Nanobody substitutions against the DNA repair protein RadC

A glutamate in a short helix near the end of the RadC chain marked the site, which also took in nearby loops and strands. The binder was a nanobody. All structures and binding outcomes here were predicted, not measured.

Target: MKTEKYYSKIGELPKNERPRELLFEHGPEYLSDQQLIAIMLGSGTRGNDVMKLSEAVLEIYQKNPVEIIEPDRFCDIDGLGAAKAAQLSAALEFARRRMMPSTKRISSPADAVPLLFHYASCRKEHFLCISLNGAHEVIAVRVVSIGTLNRTLVHPREVFTDPLADTANGIICAHNHPSGNTEPSREDIELTERLREAGILLGINLLDHLIISETGYYSFLENGLL

Starting nanobody: QVQLVESGGGLVQSGDSLRLSCTASGRISTLYSMGWYRQAPGKRRELVADIISGGSTNYADSVKGRFTISRDNTKDTVYLQMNSLKPEDTAVYYCNAQAYWDREKYWGKGTQVTVSS

Co-folded model of the target and the binder:
Amino acid sequence: MKTEKYYSKIGELPKNERPRELLFEHGPEYLSDQQLIAIMLGSGTRGNDVMKLSEAVLEIYQKNPVEIIEPDRFCDIDGLGAAKAAQLSAALEFARRRMMPSTKRISSPADAVPLLFHYASCRKEHFLCISLNGAHEVIAVRVVSIGTLNRTLVHPREVFTDPLADTANGIICAHNHPSGNTEPSREDIELTERLREAGILLGINLLDHLIISETGYYSFLENGLL
Amino acid sequence: QVQLVESGGGLVQSGDSLRLSCTASGRISTLYSMGWYRQAPGKRRELVADIISGGSTNYADSVKGRFTISRDNTKDTVYLQMNSLKPEDTAVYYCNAQAYWDREKYWGKGTQVTVSS
Repeated sequence: MKTEKYYSKIGELPKNERPRELLFEHGPEYLSDQQLIAIMLGSGTRGNDVMKLSEAVLEIYQKNPVEIIEPDRFCDIDGLGAAKAAQLSAALEFARRRMMPSTKRISSPADAVPLLFHYASCRKEHFLCISLNGAHEVIAVRVVSIGTLNRTLVHPREVFTDPLADTANGIICAHNHPSGNTEPSREDIELTERLREAGILLGINLLDHLIISETGYYSFLENGLL
Repeated sequence: QVQLVESGGGLVQSGDSLRLSCTASGRISTLYSMGWYRQAPGKRRELVADIISGGSTNYADSVKGRFTISRDNTKDTVYLQMNSLKPEDTAVYYCNAQAYWDREKYWGKGTQVTVSS
């Protein structure tokens, strides 16, 4: 019977198969996003283990990471019922409130980094825009594009459409490099100049461009490139 | 309301060195640039050196190679090491600072540097 071999092998399974144990042993920063979601969901459902459900949830955040909190946005996930959708929604809303105060004022590039830190570990490049009012208070944080970016395809109209609707006074743009390297490429520098020039014409200042990673950030402004 | 307090000025002889320091206090928005200007009697205030938060420096031609600006961002303090001083370096030295995305510069009250021949 497989029972004896099954029990003897379970204790040697990879650590990523036991998210709660890994969290207590190494802390929350050790876990993958999928593992964190698995803990928030608690358990699977009939026909769907918790890791499978967590993967489906994570896929939604690949597309729309900041704005997906409402429980009905998870309705299409097979096996994720109302109770688990509510649990996930409540946890995410609580975390959002703790991380993004409604009146956050940006006084330096470092003040903007916490708003973007979730994207630092993403496997795909995310190009982001923070809209600011005249008092440098955050109006919105938005993903402009996702995926390996051809910098010639990030167009000022895509960056500035929503800030114009916000009546923003300025913006901070940001992106991550999947490698974790924060040094700007030549393409990053050329894009930044195009966005700066467009911002001048539109009356919406490009205050900075940030390249973010898990360990830090690069600011074009702080390094004299903006 | 940012206050800048300079120190380190004084009377020295030609060829001597001085080190100026300036500490910002008050309601400090994170400072982008800090620097030093000077004004000799009967002359306009001129830039001596400045340094931005990422470490890039700029120097007036008249002081390159003799003066070194440095900055401690954790203390909001800027330093000016002045070597090989000349009588023409005699001036009131003013600290300045500027916050991120702010046109207004903040000024210290100045410290006198006098270099005798």

Numbering is sequential along each chain, not by an antibody scheme. Residues cited up to 103 are the binder's, and those from 105 onward are RadC's. Each step modified the best design so far and was compared with it.

Step 1. S53R and S56N replaced CDR2 serines that grazed RadC's Glu222 and Asn223, respectively. The variant was predicted to perform better and was carried forward. Arg53 packed against Glu222, Asn56 hydrogen-bonded to the Asn223 backbone, and Arg103 settled against His136. The longer side chains probably bridged gaps that serine left open.

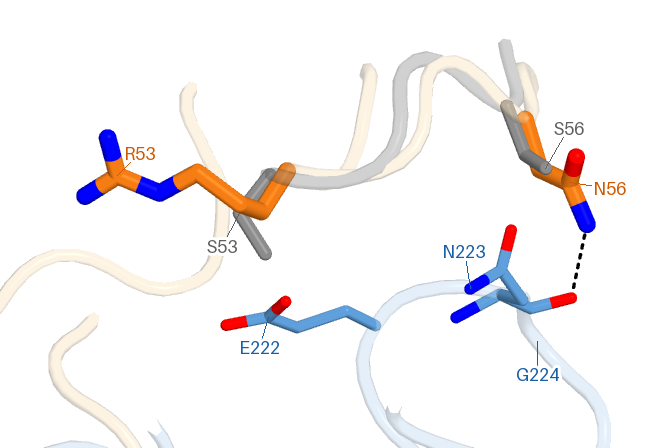
S53R and S56N near Glu222 and Asn223, with old side chains gray, new ones orange and target residues blue. Only one of the repeated predictions is pictured each time, with dashes for its possible hydrogen bonds; the text counts only contacts that most of the models share.

Step 2. T30L changed a CDR1 threonine that brushed Ser107. W101F changed the CDR3 tryptophan that lay against Ile106 through Pro109, His136, Leu207 and Leu221 and hydrogen-bonded to the Leu207 backbone. Put simply, the pair made the modelled binder stick much less tightly, and it was dropped. No reliable pose emerged. Phenylalanine's smaller ring, with no hydrogen-bond donor, was a plausible cause.

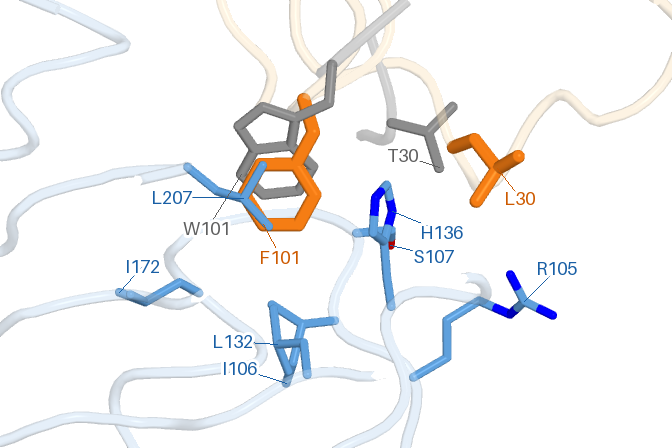
W101F and T30L with Ile106, Ser107, His136 and Leu207.

Step 3. Y100N replaced a CDR3 tyrosine that packed against Ser108, Pro109, Leu221 and Glu222 and hydrogen-bonded to Glu222. R103Y replaced an arginine resting on His136, near the like charge of RadC's Arg105. Predicted affinity fell sharply, and neither substitution was kept. The binder could not be placed with confidence, perhaps because asparagine was too short to cover tyrosine's patch.

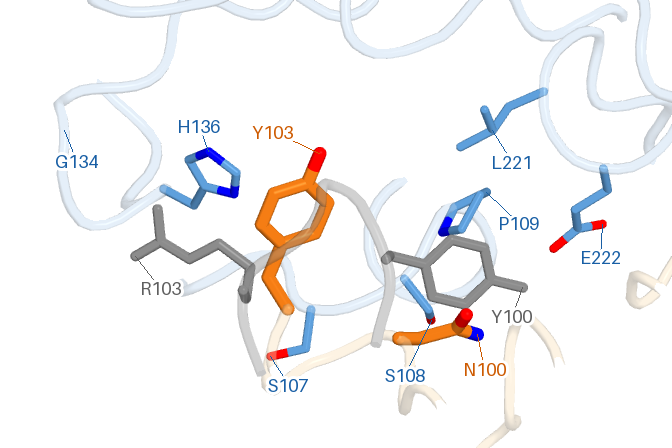
Y100N and R103Y, overlaid on the earlier pose, with Pro109, His136 and Glu222.

Step 4. Y100H came with R103Y, again changing the binder's contacts with the Pro109 to Glu222 patch and His136. The computed effect was strongly unfavorable for binding, and the pair was discarded. The pose was uncertain. Histidine's ring may have been too small, although R103Y could have explained both this result and the previous one.

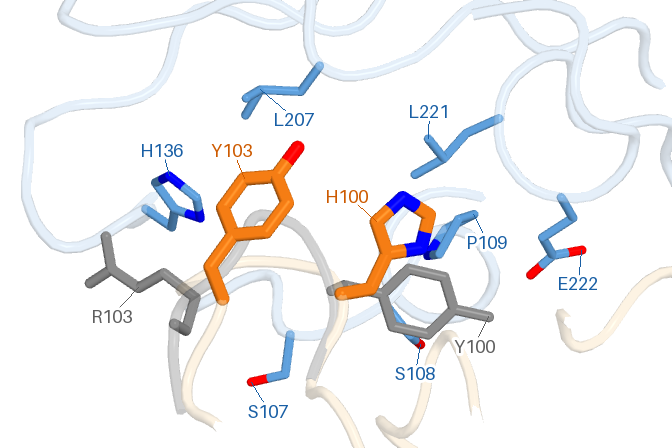
Y100H and R103Y, overlaid on the earlier pose, with Pro109, His136 and Glu222.

Step 5. Y32F altered a CDR1 tyrosine that packed on Leu221 and hydrogen-bonded to its backbone, while Y100V altered the tyrosine bonded to Glu222. There was reason to expect much weaker binding, so neither was retained. No dependable pose was found. Both hydroxyls and one ring were gone, which probably left RadC's helix poorly held.

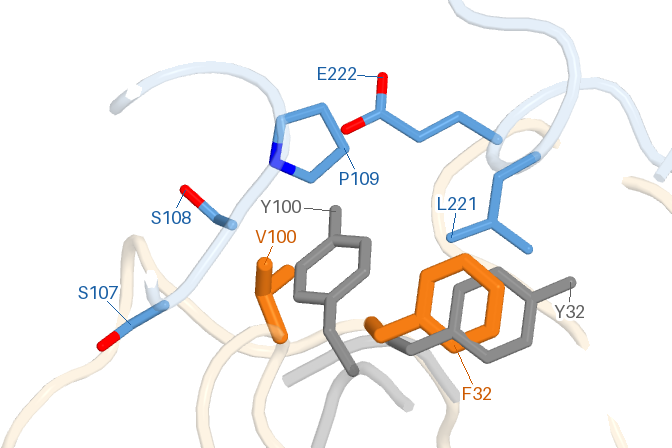
Y32F and Y100V, overlaid on the earlier pose, with Pro109, Leu221 and Glu222.

Step 6. I52F changed a CDR2 residue that skimmed Leu221, Glu222 and Gly224. W101Y changed the tryptophan bonded to the Leu207 backbone, and D102S changed a neighbor with no lasting contact. Against RadC, the variant performed better in prediction and became the best design so far. Phe52 packed on Glu222 and Gly224, and Ser102 brushed His136. Tyr101 kept most of tryptophan's packing, added Ile172 and Asp208, and hydrogen-bonded to Asp208 instead of Leu207. Tyr32 lost its hydrogen bond, and positions 101 and 103 stopped packing on His136. A hydroxyl meeting a carboxylate likely helped, but no substitution was isolated.

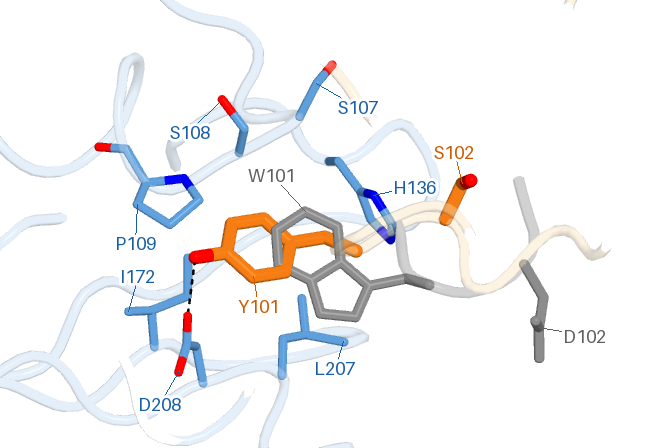
W101Y and D102S with His136, Ile172, Leu207 and Asp208.

Step 7. T30R changed a residue by then lacking steady contact, while Y100K and Y101W replaced the tyrosines bonded to Glu222 and Asp208. The binder was predicted to stick far less tightly and was set aside. Its placement was unreliable. Tryptophan had been accommodated earlier, so suspicion fell on Lys100, which lacked a flat ring, or on Arg30.

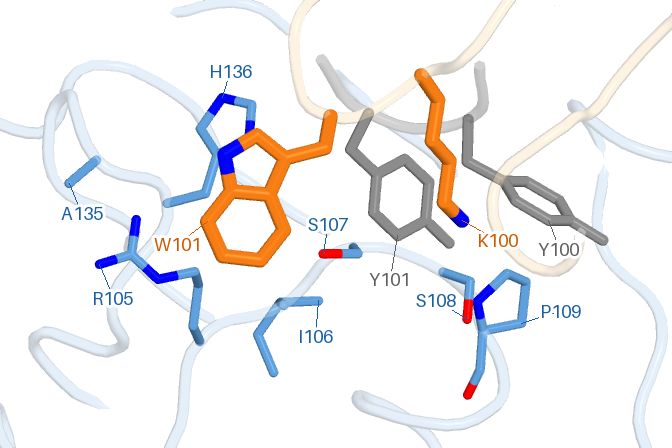
Y100K and Y101W, overlaid on the earlier pose, with Ser108, Pro109 and His136.

Step 8. Y32L replaced the ring on Leu221, and Y101W the ring reaching Asp208. Computed affinity dropped steeply, and the variant was not kept. Leu32 touched Leu221 and Glu222, Thr30 met Ser107, and Trp101 kept the Asp208 bond while gaining Ala112. However, positions 100 and 101 both left Leu221, and Phe52 left Gly224. The combination may have loosened the fit around the helix.

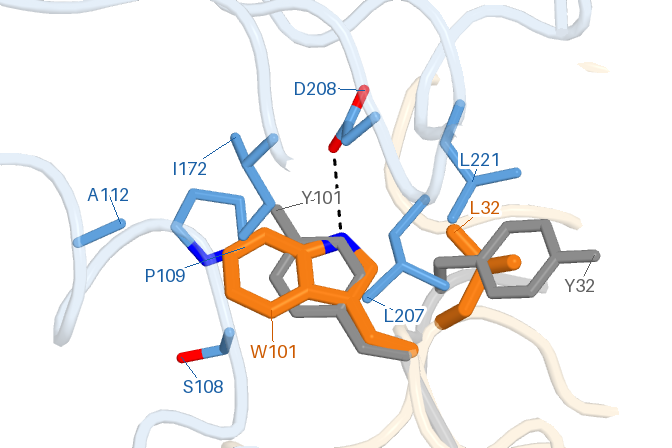
Y32L and Y101W with Ala112, Asp208 and Leu221.

Step 9. F52Y added a hydroxyl to the ring on Glu222 and Gly224, and Y101F removed the one bonded to Asp208. The predicted effect on binding was highly unfavorable, and both were dropped. Tyr52 kept the same partners. Phe101 touched Ile106, His136, Ile172 and Leu207 but lost Ser107 through Pro109, Asp208 and Leu221, suggesting that the hydroxyl had helped seat the ring.

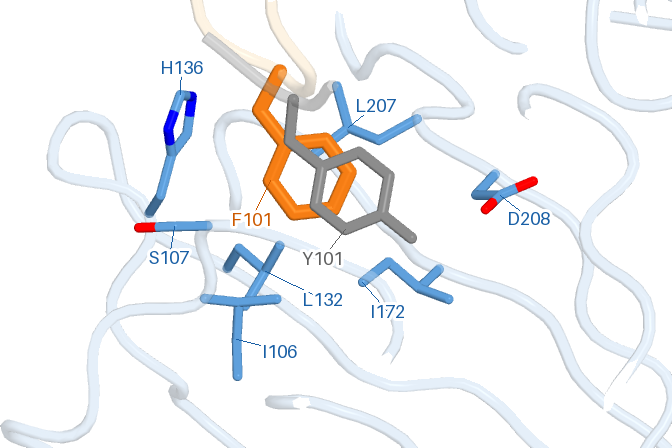
Y101F with Ile106, Ile172, Leu207 and Asp208.

Step 10. T30L and N58K changed CDR1 and CDR2 residues that had no stable contact with RadC. Stronger binding was expected of this variant, and it was carried forward. Lys58 hydrogen-bonded to the Gly224 backbone, while Leu30 only grazed Ser107. Phe52 gained Asn223, and the Tyr101 backbone bonded to that of Ser107. Lysine's reach was the likelier benefit, and the tolerance of Leu30 pointed to W101F as the problem in step 2.

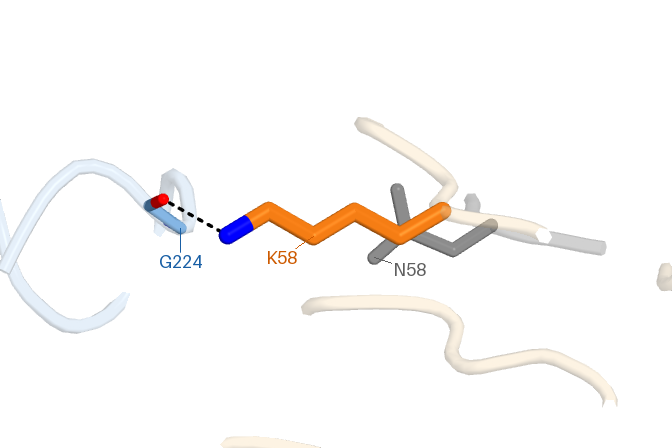
N58K with Gly224.

Step 11. Y100Q and Y101E replaced the tyrosines that covered Pro109 and Leu221 and bonded to Glu222 and Asp208. The variant performed far worse in the model and was discarded. No credible pose formed. Both rings were lost, and Glu101 would presumably have been repelled by Asp208.

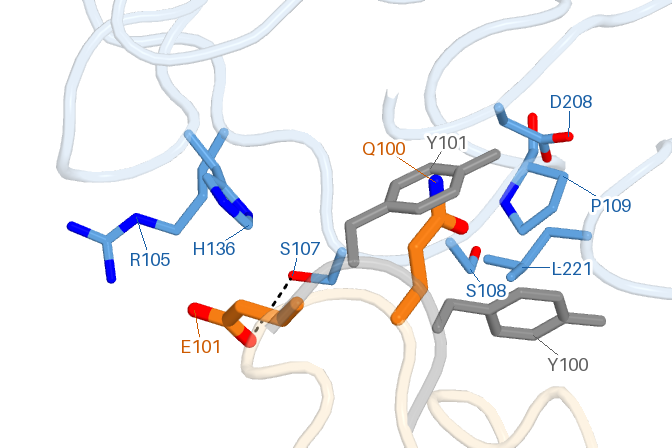
Y100Q and Y101E, overlaid on the earlier pose, with Pro109, Asp208 and Leu221.

Step 12. Y32F changed the ring on Leu221, and Y101V the ring spanning Ile106 to Asp208. Put simply, the binder was predicted to stick less tightly, and it was not kept. Phe32 packed on Leu221 and Glu222, but Val101 reached only Ile106, Ser107 and His136. Tyr100 swapped its hydrogen bond from Glu222 to Asp208, and Arg53 formed a salt bridge with Glu222. This rearrangement may have partly offset the missing ring.

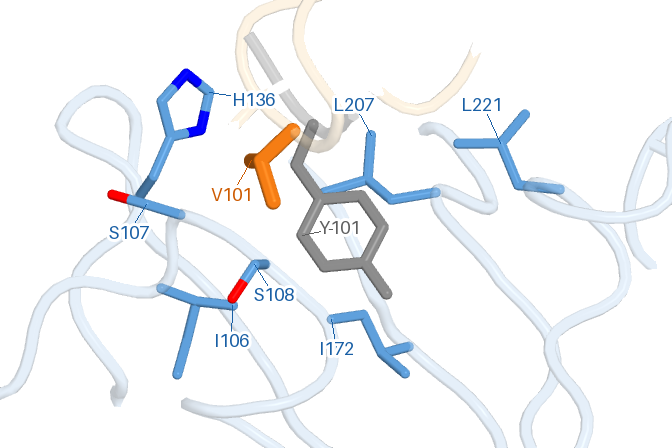
Y101V with Ile106, Ser107 and His136.

Step 13. G54E changed a CDR2 glycine whose backbone bonded to that of Glu222, and R103H an arginine by then bonded to the Leu207 backbone. Predicted affinity fell, and both were dropped. Glu54 kept its backbone bond and packed on Glu222 and Asn223, but brought like charges together. Arg53 lost its own backbone bond to Glu222, and His103 merely brushed Asn205. Repulsion and the lost bonds probably outweighed the added packing.

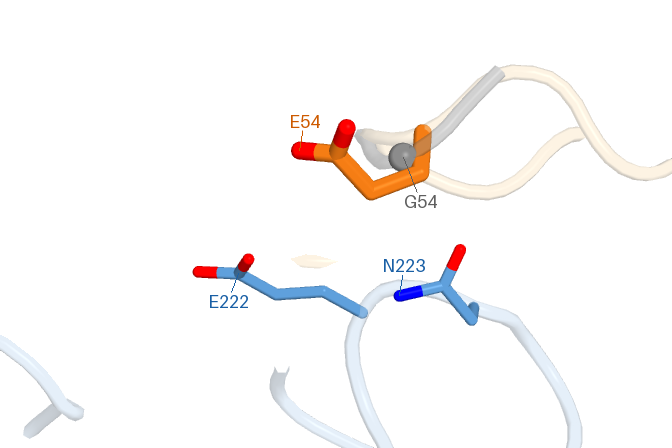
G54E with Glu222 and Asn223.

Step 14. Y32L, N56S and S102G shrank residues that respectively packed on Leu221, bonded to the Asn223 backbone and grazed His136. The modelled effect was very unfavorable for binding, and none was retained. Each position kept its contacts, and Leu32 added Glu222. Elsewhere, Phe52 left Asn223, and Arg53 and Tyr101 lost their backbone bonds. Local contacts did not explain the result, though Leu32 was shared with step 8.

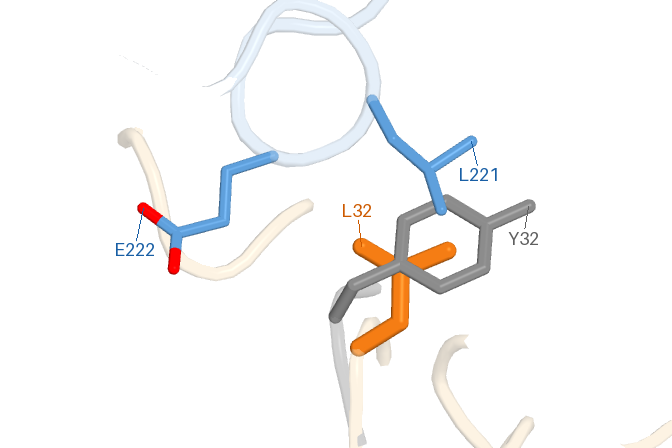
Y32L with Leu221 and Glu222.

Step 15. L30I changed a residue skimming Ser107, G54I the glycine bonded to Glu222, and Y101A the tyrosine bonded to Asp208. There was reason to expect far weaker binding, and the variant was set aside. Ile30 still skimmed Ser107, and Ala101 packed only on His136. Ile54 packed on Glu222 and Asn223, but positions 53 and 54 lost their backbone bonds. Tyr100 again switched to Asp208, and Arg53 paired its charge with Glu222. Losing the ring and disturbing CDR2 probably both mattered.

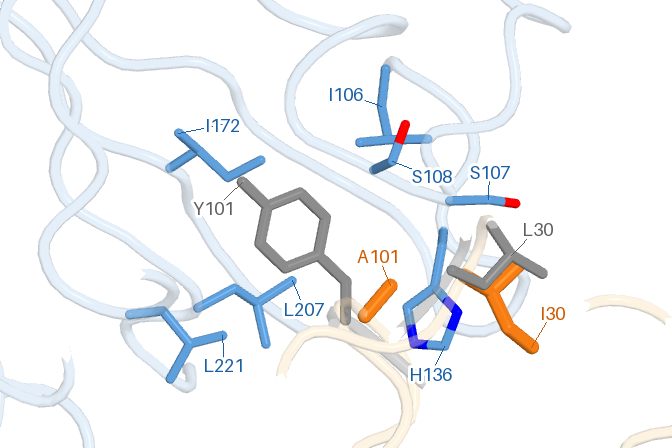
Y101A and L30I with Ile106, Ser107 and His136.

Step 16. G54L, Y100F and Y101I replaced the glycine and tyrosine bonded to Glu222 and the tyrosine bonded to Asp208. Against RadC, predicted performance was much worse, and the variant was dropped. No trustworthy pose resulted, plausibly because nonpolar side chains could not satisfy the carboxylates and leucine crowded CDR2.

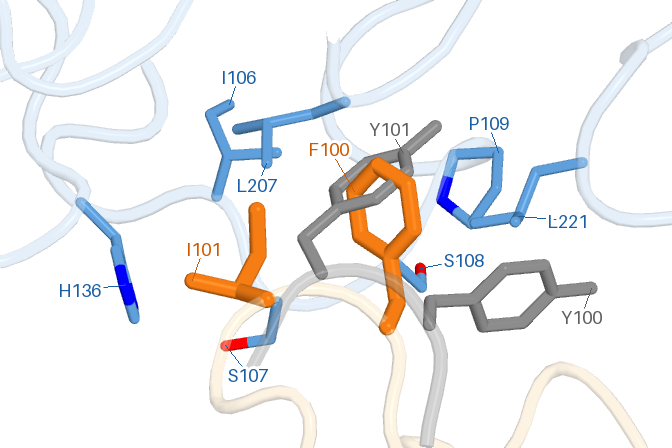
Y100F and Y101I, overlaid on the earlier pose, with Pro109, Leu207 and Leu221.

The best design overall came from step 10 and carried T30L, I52F, S53R, S56N, N58K, W101Y and D102S. It was predicted to bind far better than the start, with a confidently modelled interface.

Final nanobody: QVQLVESGGGLVQSGDSLRLSCTASGRISLLYSMGWYRQAPGKRRELVADIFRGGNTKYADSVKGRFTISRDNTKDTVYLQMNSLKPEDTAVYYCNAQAYYSREKYWGKGTQVTVSS

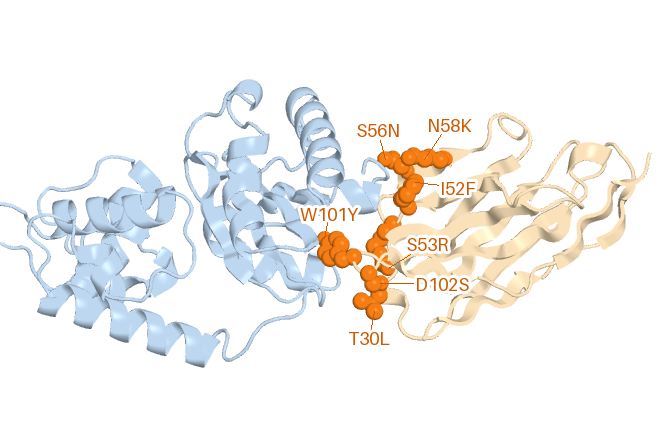
The final complex, with RadC pale blue, the binder pale orange and side chains differing from the start as orange spheres.

The predictions favored adjacent CDR3 tyrosines, each combining a ring for packing with a hydroxyl for an acidic partner. Binder Tyr100 covered RadC's Pro109 and Leu221 and bonded to Glu222, while Tyr101 lay among Ile106 through Pro109, Ile172 and Leu207 and bonded to Asp208. Tyr32 on Leu221 and the long Arg103 reaching the Leu207 backbone supported them. Along Glu222 to Gly224, the predictions favored a ring at binder position 52, arginine at 53, glycine at 54, and hydrogen-bonding Asn56 and Lys58.

Since substitutions always came in groups, the cautions were inferences. The predictions argued against any replacement tried for Tyr100, small, acidic or purely nonpolar side chains at 101, leucine at 32, and bulk or negative charge at 54.